The starting design is a 69-residue minibinder that sits against an exonuclease domain-containing protein from Enterobacteriaceae. The target sequence may represent just one domain of that protein.

Target: MRLQFPWPGPTQRWRKLHQQQQRWQQTGGLPPALQRLVNTPLPGADTLLHDYPWLAFDFETSGMNAEQAHILSIGFVPVLARQIALDQAQHHYVSSSVTIAAQTAVLTHITPEMLKNAAGIDAVMEQLFTHLAGHVAVVHGKMVEARFINHYLMTRYGLDTLPIIWLDTLEMGRRHQRLQQDGREDYRLASLRSRCGLPSYTAHNALSDAVATAELALAQLACRFCSIPPTIGAILG

Starting design: SIEEIKRLIDIMIGISKAPKKPEKEILKRYSEKSYELLAKQLGISVEEFKKLMKEDPGKLEELVDKLKE

Here is the predicted structure of the unmutated complex.
């Protein structure tokens, strides 16, 4: 794979990011956290990735189809100056009237009783957007989180795709794996963590998975950029 | 909550299952306020928390198990 050096000025992805921010800024009727998020200035391309805040997050869902499944819980944790800030970690159950399948309850340990008094999706998304503003979104398998967020946004505001910067540990693992000539590709969070020498943990909890993803991102970046600190332009472009 | 604290500590305790070199690097991956929070919940000093993480994570697991559910 050939990378262009990031330069001041637009790449296609950088242009799309700024265009999307403008579209959101022109949308009326946004709740306070989302309004603040879309009004937050994007960093410059030469900003060092480790000098900019990150928010690692993960969803536990009732299924994989964002149009039919529901977010059951959200976990998130900031990463500041390469340090995971567990004192700012949060976990939120999301209320739902939907019957949780027994298989999902066994895997996630989330029962209808736990969700009975939980906050609604709008309140939980307000918390997520409050903390995501001005942060790089760190996830494992961006497609899942983005699809659920996009469905939520489209349903309420008629526009999707937040103007945010993503760091996807699955995609970083995919790029690294292509260089290793492995006949079988396994990009699950636990597998990638094991290859980096990170300890095992109990999966299927949104907070635990968010912390585990943050640890993996730090390990992958240390391996990939040991000689040259990464910039946001290099990650995006 | 106590359940969230136990989950966070359980992830950090996993260091006992990791190769020796990553243990030191993992200790640098968390903010000092993270250690302050978790050590306070266990009723020990930050210095003792970090020592147990490095030298005797099994003892740290025992302390976590004594936390109220």
């Amino acid at each position: 794979m050939r990378l262009q050096f990031p330069w001041p000025g637009p790449t296609q992805r950088w242009r799309k990011l700024h265009q999307q921010q403008q579209r959101w800024q022109q949308t009326g009727g946004l709740p306070p956290a989302l309004q603040r998020l879309v009004n937050t200035p994007l960093p410059g391309a030469d900003t060092l990735l480790h000098d900019y805040p990150w928010l690692a997050f993960d969803f536990e869902t009732s299924g994989m189809n964002a149009e039919q499944a529901h977010i059951l819980s959200i976990g998130f944790v900031p990463v500041l100056a390469r340090q995971i800030a567990l004192d700012q970690a949060q976990h939120h159950y999301v209320s739902s009237s939907v019957t949780i399948a027994a298989q999902t309850a066994v895997l996630t340990h989330i029962t209808p009783e736990m969700l009975k008094n939980a906050a609604g999706i709008d309140a939980v998304m307000e918390q997520l957007f409050t903390h995501l503003a001005g942060h790089v979104a760190v996830v494992h398998g961006k497609m899942v989180e983005a699809r659920f967020i996009n469905h939520y946004l489209m349903t309420r505001y008629g526009l999707d795709t937040l103007p945010i910067i993503w760091l996807d540990t699955l995609e970083m693992g995919r790029r690294h794996q292509r260089l290793q000539q492995d006949g079988r590709e396994d990009y699950r969070l636990a597998s990638l963590r094991s290859r980096c020498g990170l300890p095992s943990y109990t999966a299927h909890n949104a907070l635990s998975d968010a912390v585990a993803t943050a640890e993996l991102a730090l390990a992958q970046l240390a391996c990939r950029f040991c000689s040259i600190p990464p910039t946001i332009g290099a990650i995006l472009g | 909550s106590i359940e969230e604290i136990k989950r966070l500590i359980d992830i950090m305790i996993g260091i006992s299952k990791a190769p020796k070199k990553p243990e030191k690097e993992i200790l640098k991956r968390y903010s000092e306020k993270s250690y302050e929070l978790l050590a306070k919940q266990l009723g020990i000093s930050v210095e003792e928390f970090k020592k147990l993480m490095k030298e005797d994570p099994g003892k740290l697991e025992e302390l976590v198990d004594k936390l109220k559910e």

The binder's first helix lays Glu4, Arg7, Leu8, Ile11 and Met12 across a surface that includes target Leu86, His91, Asn205, Leu207 and Val211. Binder Arg29, at the end of the second helix, and Ser31, in the following loop, pair their backbones with that of target Ile84. Between them, Tyr30 reaches target Glu215, while the binder's third helix rests against target Leu86 and Asp87. Every structure here, and every gain or loss, is computed rather than measured.

## Variant 1: p.Gly14Ser

At first look, p.Gly14Ser seems to hurt predicted binding. Gly14, in the first helix, only grazes target Pro199 and Ser200, and serine does the same. The added hydroxyl may be awkward to accommodate, but the contacts show no clear cause. The starting sequence remains the working design.

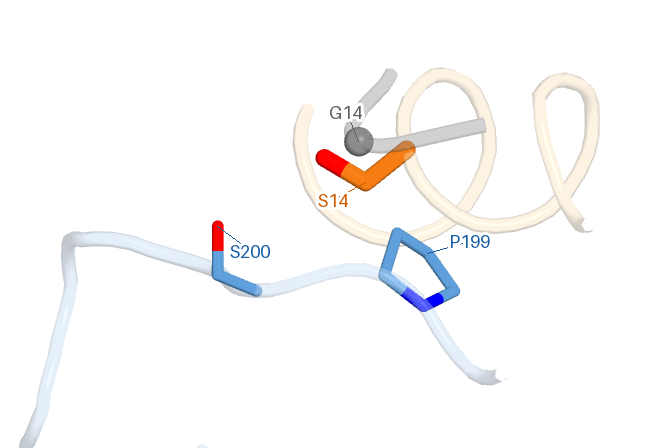
Position 14 in p.Gly14Ser, with the old residue gray, the new one orange, and target Pro199 and Ser200 blue. Only one of the repeated predictions is pictured each time, with dashes for its possible hydrogen bonds; the text goes by what most predictions agree on, which may be fewer bonds.

## Variant 2: p.Ile11Ser and p.Lys17Glu

It would seem that p.Ile11Ser with p.Lys17Glu leaves predicted affinity far lower. In the first helix, Ile11 nestles against target Tyr201, Ser208 and Val211, whereas Lys17 has no consistent partner. The variant cannot be placed reliably on the target. Trading a branched hydrocarbon for a small polar group is the likelier cause, though the charge reversal could contribute.

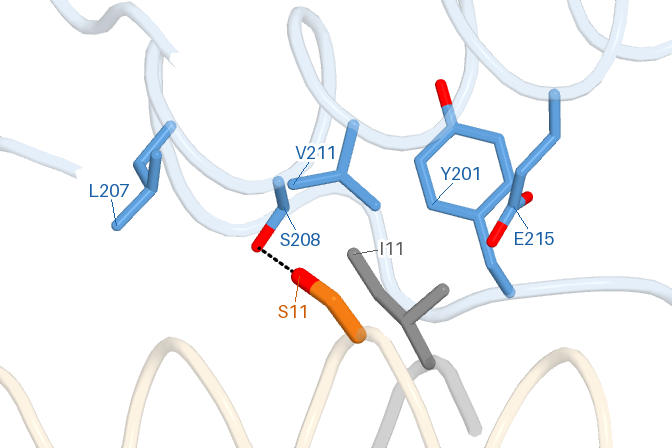
The p.Ile11Ser site with target Tyr201, Leu207, Ser208, Val211 and Glu215.

## Variant 3: p.Ser31Arg

With p.Ser31Arg, the complex is predicted to form far less readily. Ser31 hydrogen-bonds to target Ile84, backbone to backbone. Arginine could in principle do so too, yet no dependable binding arrangement emerges. Its long side chain may not fit where the two chains run so close.

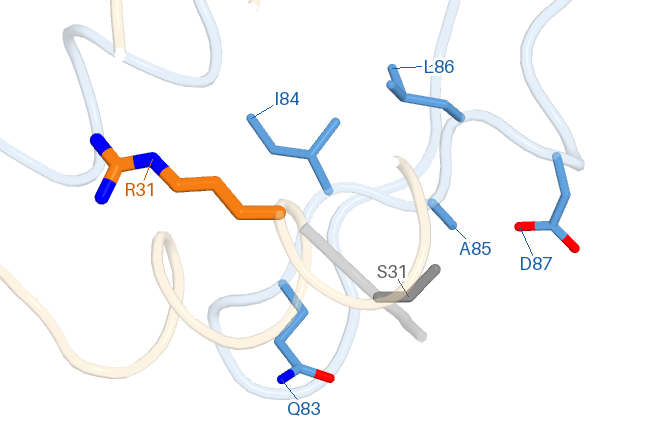
The p.Ser31Arg variant overlaid on the earlier design's pose, beside target Gln83 through Asp87.

## Variant 4: p.Ser34Val and p.Leu37Lys

The pairing of p.Ser34Val and p.Leu37Lys seems to hurt modelled binding badly. In the third helix, Ser34 hydrogen-bonds to the backbone of target Ile84 and Leu86, and Leu37 leans on target Asp87. The variant's position is uncertain. Valine has no hydroxyl to make those bonds, which could explain the loss, but its effect cannot be separated from the lysine's.

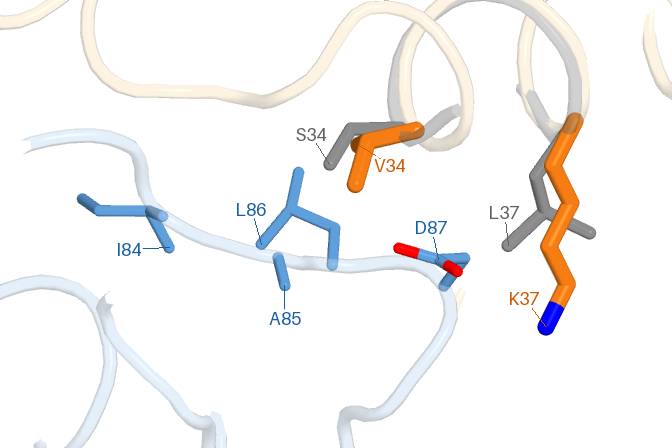
The p.Ser34Val and p.Leu37Lys variant overlaid on the earlier design's pose, beside target Ile84 through Asp87.

## Variant 5: p.Pro19Ala

It appears that p.Pro19Ala leaves computed affinity higher. Pro19, in the loop after the first helix, just brushes target Gly197, and alanine makes no lasting contact, so direct interactions do not explain the gain. Removing proline's ring may let the loop settle more comfortably. The substitution enters the working design.

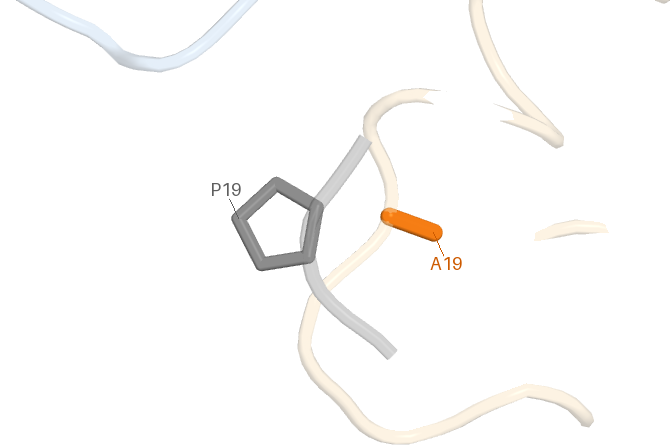
The p.Pro19Ala site, with the old binder overlaid on the new pose and no target residue near enough to draw.

## Variant 6: p.Arg29Gln and p.Leu37Tyr

After p.Arg29Gln and p.Leu37Tyr, the complex is expected to form far more readily. Gln29 keeps arginine's backbone pairing and packing with target Ile84, and Tyr37 lies against target Asp87 as leucine does. Binder Ser31 even loses a hydrogen bond to that aspartate.

The contacts therefore offer no obvious reason for the gain. Tyrosine's broad ring and polar tip may suit an acidic neighbour, or a shorter, neutral side chain may fit position 29 better. Neither substitution can take the credit alone, and both join Ala19 in the working design.

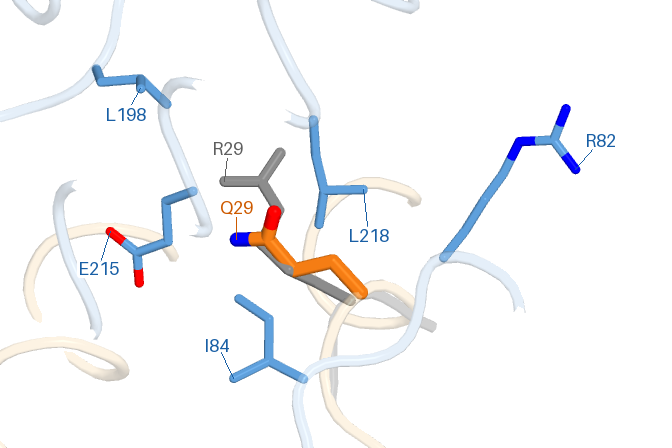
The p.Arg29Gln site with target Arg82, Ile84, Leu198, Glu215 and Leu218.

## Variant 7: p.Met12Tyr and p.Ile15Tyr

Together, p.Met12Tyr and p.Ile15Tyr seem to damage predicted binding severely. Met12 contacts target Leu86, and Ile15, a helical turn away, contacts target Pro199 and Glu215. With tyrosines there, the binder finds no convincing placement. Two bulky rings may be more than this face of the first helix can accommodate.

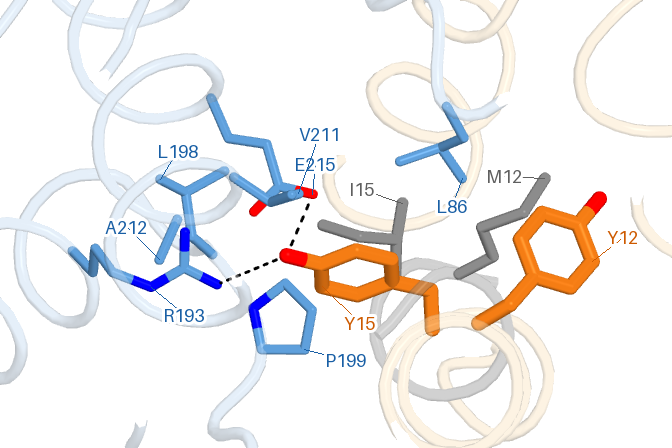
The p.Met12Tyr and p.Ile15Tyr sites among target residues including Leu86, Pro199, Val211 and Glu215.

## Variant 8: p.Ile26Tyr

It would seem that p.Ile26Tyr lowers expected affinity. Ile26, in the second helix, scarcely reaches target Leu198, while tyrosine settles against target Ala219. Binder Arg7 and Ile11 gain packing with target Ser208 and Tyr201, respectively, and binder Asp10 gains a hydrogen bond to the backbone of target Thr202. However, binder Lys28 loses its backbone hydrogen bond to target Gln83. The ring may shift the whole binder, so that the new contacts come at a cost to overall fit.

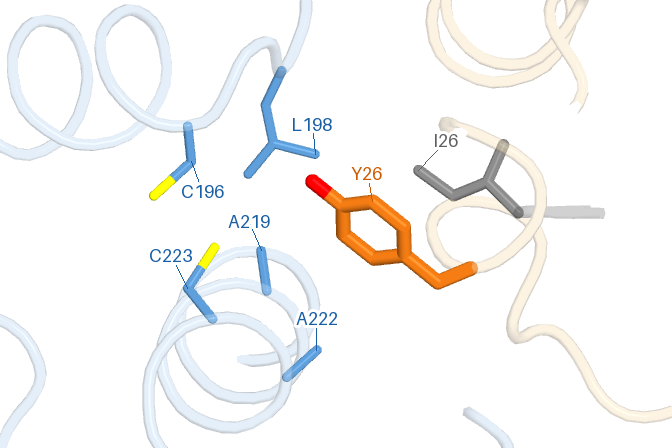
The p.Ile26Tyr site with target Cys196, Leu198, Ala219, Ala222 and Cys223.

## Variant 9: p.Lys28Asp and p.Gln29Tyr

With p.Lys28Asp and p.Gln29Tyr, the modelled complex forms less readily. Asp28 gives up lysine's bond to target Gln83 and finds no stable replacement. Tyr29 stays paired with the backbone of target Ile84, but its packing moves from that residue to target Leu198, Glu215 and Leu218. Either change could loosen the second helix's hold on the target loop.

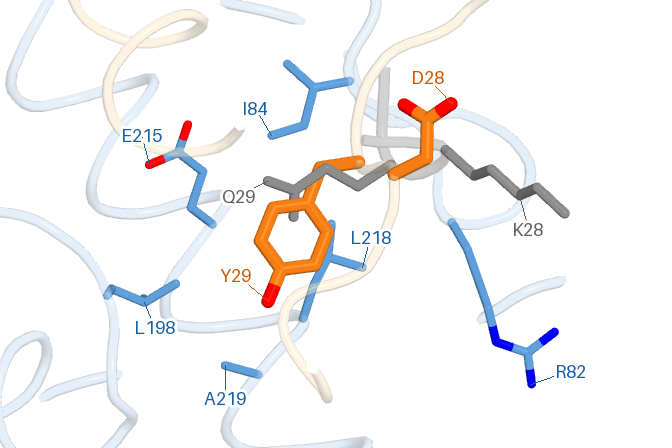
The p.Lys28Asp and p.Gln29Tyr sites with target Arg82, Ile84, Leu198, Glu215, Leu218 and Ala219.

## Variant 10: p.Tyr30Phe and p.Leu38Ser

On a quick reading, p.Tyr30Phe with p.Leu38Ser seems to hurt computed binding greatly. Tyr30 rests its ring on target Ile84 and Leu86 and hydrogen-bonds to target Glu215. Leu38, in the third helix, only skims target Leu86. The variant has no trustworthy placement. Phenylalanine lacks the bonding hydroxyl, and serine may weaken the binder's own helix, so both are suspects.

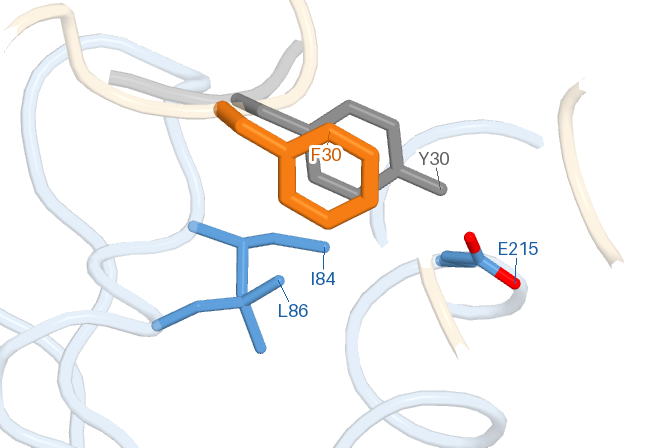
The p.Tyr30Phe site with target Ile84, Leu86 and Glu215.

## Variant 11: p.Leu8Phe

It appears that p.Leu8Phe leaves predicted affinity much lower. Leu8, in the first helix, bridges target Leu86 and Leu207. Phenylalanine keeps both and also reaches target Ala89 and Val211, but binder Ile11 loses its contact with that valine, and binder Gln29 its packing with target Ile84. The larger ring probably crowds a surface that leucine already fills well.

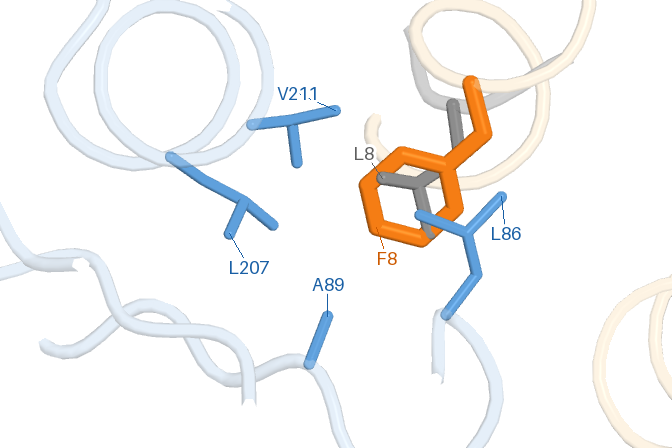
The p.Leu8Phe site with target Leu86, Ala89, Leu207 and Val211.

## Variant 12: p.Gln29Tyr

With p.Gln29Tyr alone, the complex is predicted to form far less readily. The backbone pairing survives, but the side chain leaves target Ile84 for target Glu215 and Leu218, and binder Lys28 loses its bond to target Gln83. Tyrosine is thus enough to disturb this segment. The penalty is milder when p.Lys28Asp accompanies it, a difference the contacts do not explain.

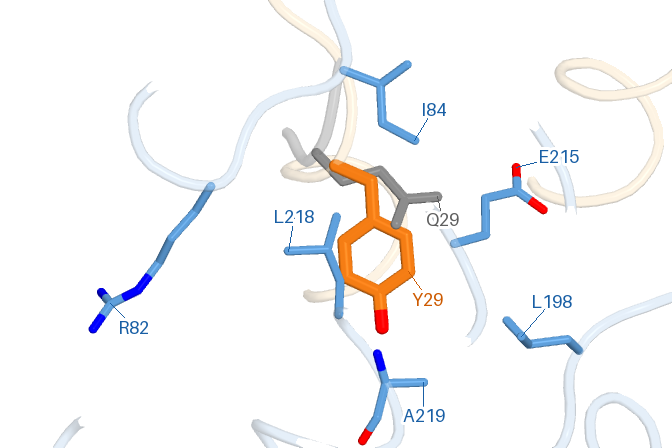
The p.Gln29Tyr site with target Arg82, Ile84, Leu198, Glu215, Leu218 and Ala219.

## Variant 13: p.Tyr30Phe

By itself, p.Tyr30Phe seems to hurt modelled binding sharply. The ring still lies on target Ile84 and Leu86, but the hydrogen bond to target Glu215 is gone. Binder Glu4, Arg7 and Gln29 lose packing with target Leu207, Asn205 and Ile84, respectively, although Arg7 gains a hydrogen bond to target Tyr93. Since only a hydroxyl is removed, its bond probably helps align the whole interface.

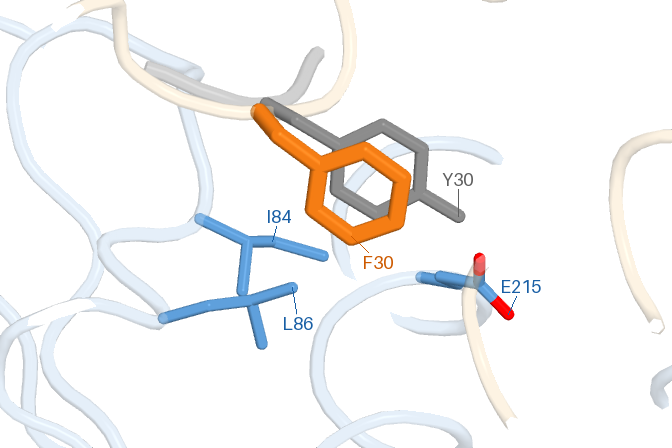
The lone p.Tyr30Phe substitution beside target Ile84, Leu86 and Glu215.

## Variant 14: p.Arg7Lys and p.Lys28Arg

It would seem that p.Arg7Lys with p.Lys28Arg leaves computed affinity far lower. Lys7 keeps the first helix's contact with target Asn205. Arg28, however, makes only glancing contact with target Arg82 and Gln83 in place of the backbone hydrogen bond, and binder Gln29 loses its packing with target Ile84. Both substitutions preserve charge, which suggests that side-chain shape matters at one or both sites.

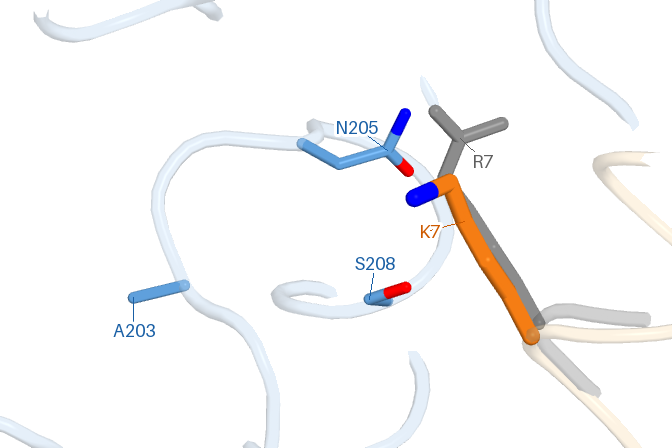
The p.Arg7Lys site with target Ala203, Asn205 and Ser208.

## Variant 15: p.Lys28Glu

After p.Lys28Glu, the complex is expected to form less readily. Glutamate retains the backbone hydrogen bond to target Gln83, yet neighbouring Gln29 again loses its packing with target Ile84. Keeping that bond is evidently not enough, and the side chain at position 28 may influence how the end of the helix sits.

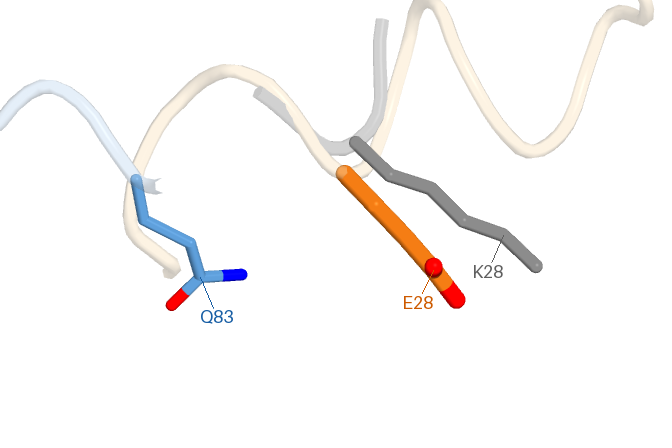
The p.Lys28Glu site with target Gln83.

## Variant 16: p.Met12Phe

At a glance, p.Met12Phe seems to weaken predicted binding greatly. Phenylalanine meets target Leu86 as methionine does, and binder Tyr30 gains contact with target Val211. Meanwhile, binder Ile15 and Gln29 lose packing with target Glu215 and Ile84, respectively, and binder Lys28 loses its bond to target Gln83. A rigid ring may force adjustments that flexible methionine avoids.

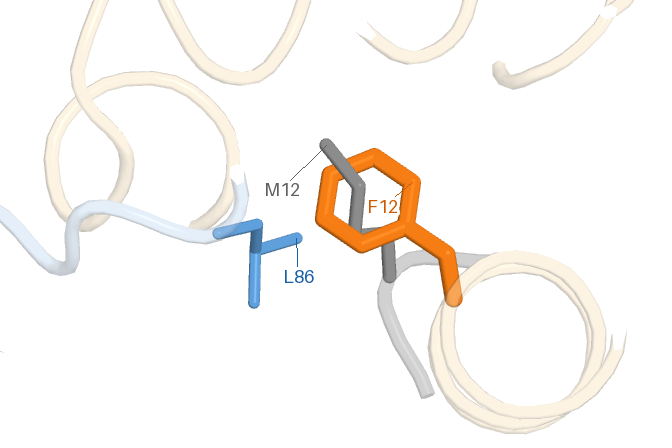
The p.Met12Phe site with target Leu86.

## Variant 17: p.Ile15Leu

It appears that p.Ile15Leu leaves expected affinity far lower. Ile15 touches both target Pro199 and Glu215, while leucine keeps only the proline. The two side chains are isomers, so the loss probably reflects shape: isoleucine branches nearer the backbone and may fill space that leucine leaves open.

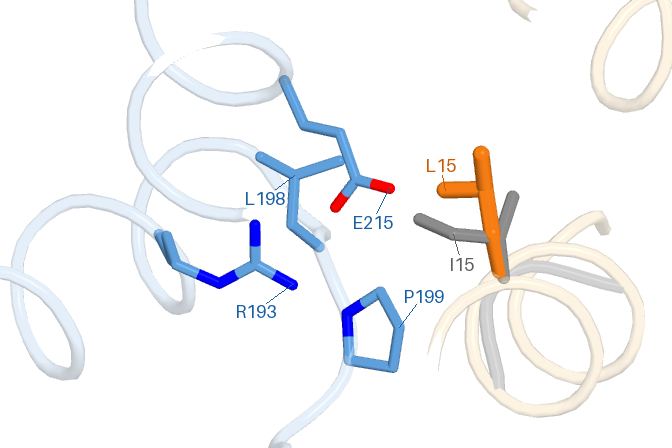
The p.Ile15Leu site with target Arg193, Leu198, Pro199 and Glu215.

## The final design and what the target favors

The best design overall is variant 6, carrying p.Pro19Ala, p.Arg29Gln and p.Leu37Tyr. It is predicted to bind far better than the starting design, and its interface is modelled with confidence.

Final design: SIEEIKRLIDIMIGISKAAKKPEKEILKQYSEKSYEYLAKQLGISVEEFKKLMKEDPGKLEELVDKLKE

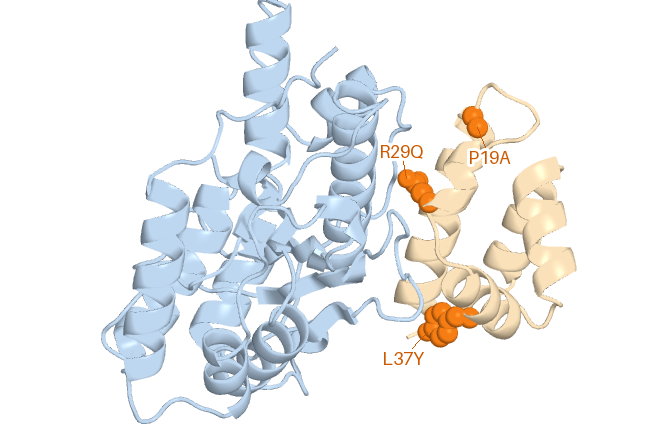
The whole final complex, with the target pale blue, the binder pale orange, and side chains that differ from the start as orange spheres.

The predictions favor a closely fitted, nonaromatic face on the binder's first helix: Leu8 and Met12 against target Leu86, Ile11 against target Ser208 and Val211, and Ile15 against target Pro199 and Glu215. Glycine is preferred to serine at binder position 14, and alanine to proline at 19.

They also favor a snug pairing with the target loop from Gln83 to Asp87. On the binder, that means lysine at 28, backbone hydrogen bonds from 29 and 31, a small serine at 31, and probably the serine hydroxyl at 34. Position 30 calls for tyrosine, whose ring covers target Ile84 and Leu86 while its hydroxyl bonds to target Glu215. Binder Gln29 and Tyr37 are favored as a pair.

The predictions argue against aromatic rings at binder positions 8, 12, 26 and 29, arginine at 31, an acidic residue at 28, and even such small changes as leucine at 15 or removal of the Tyr30 hydroxyl.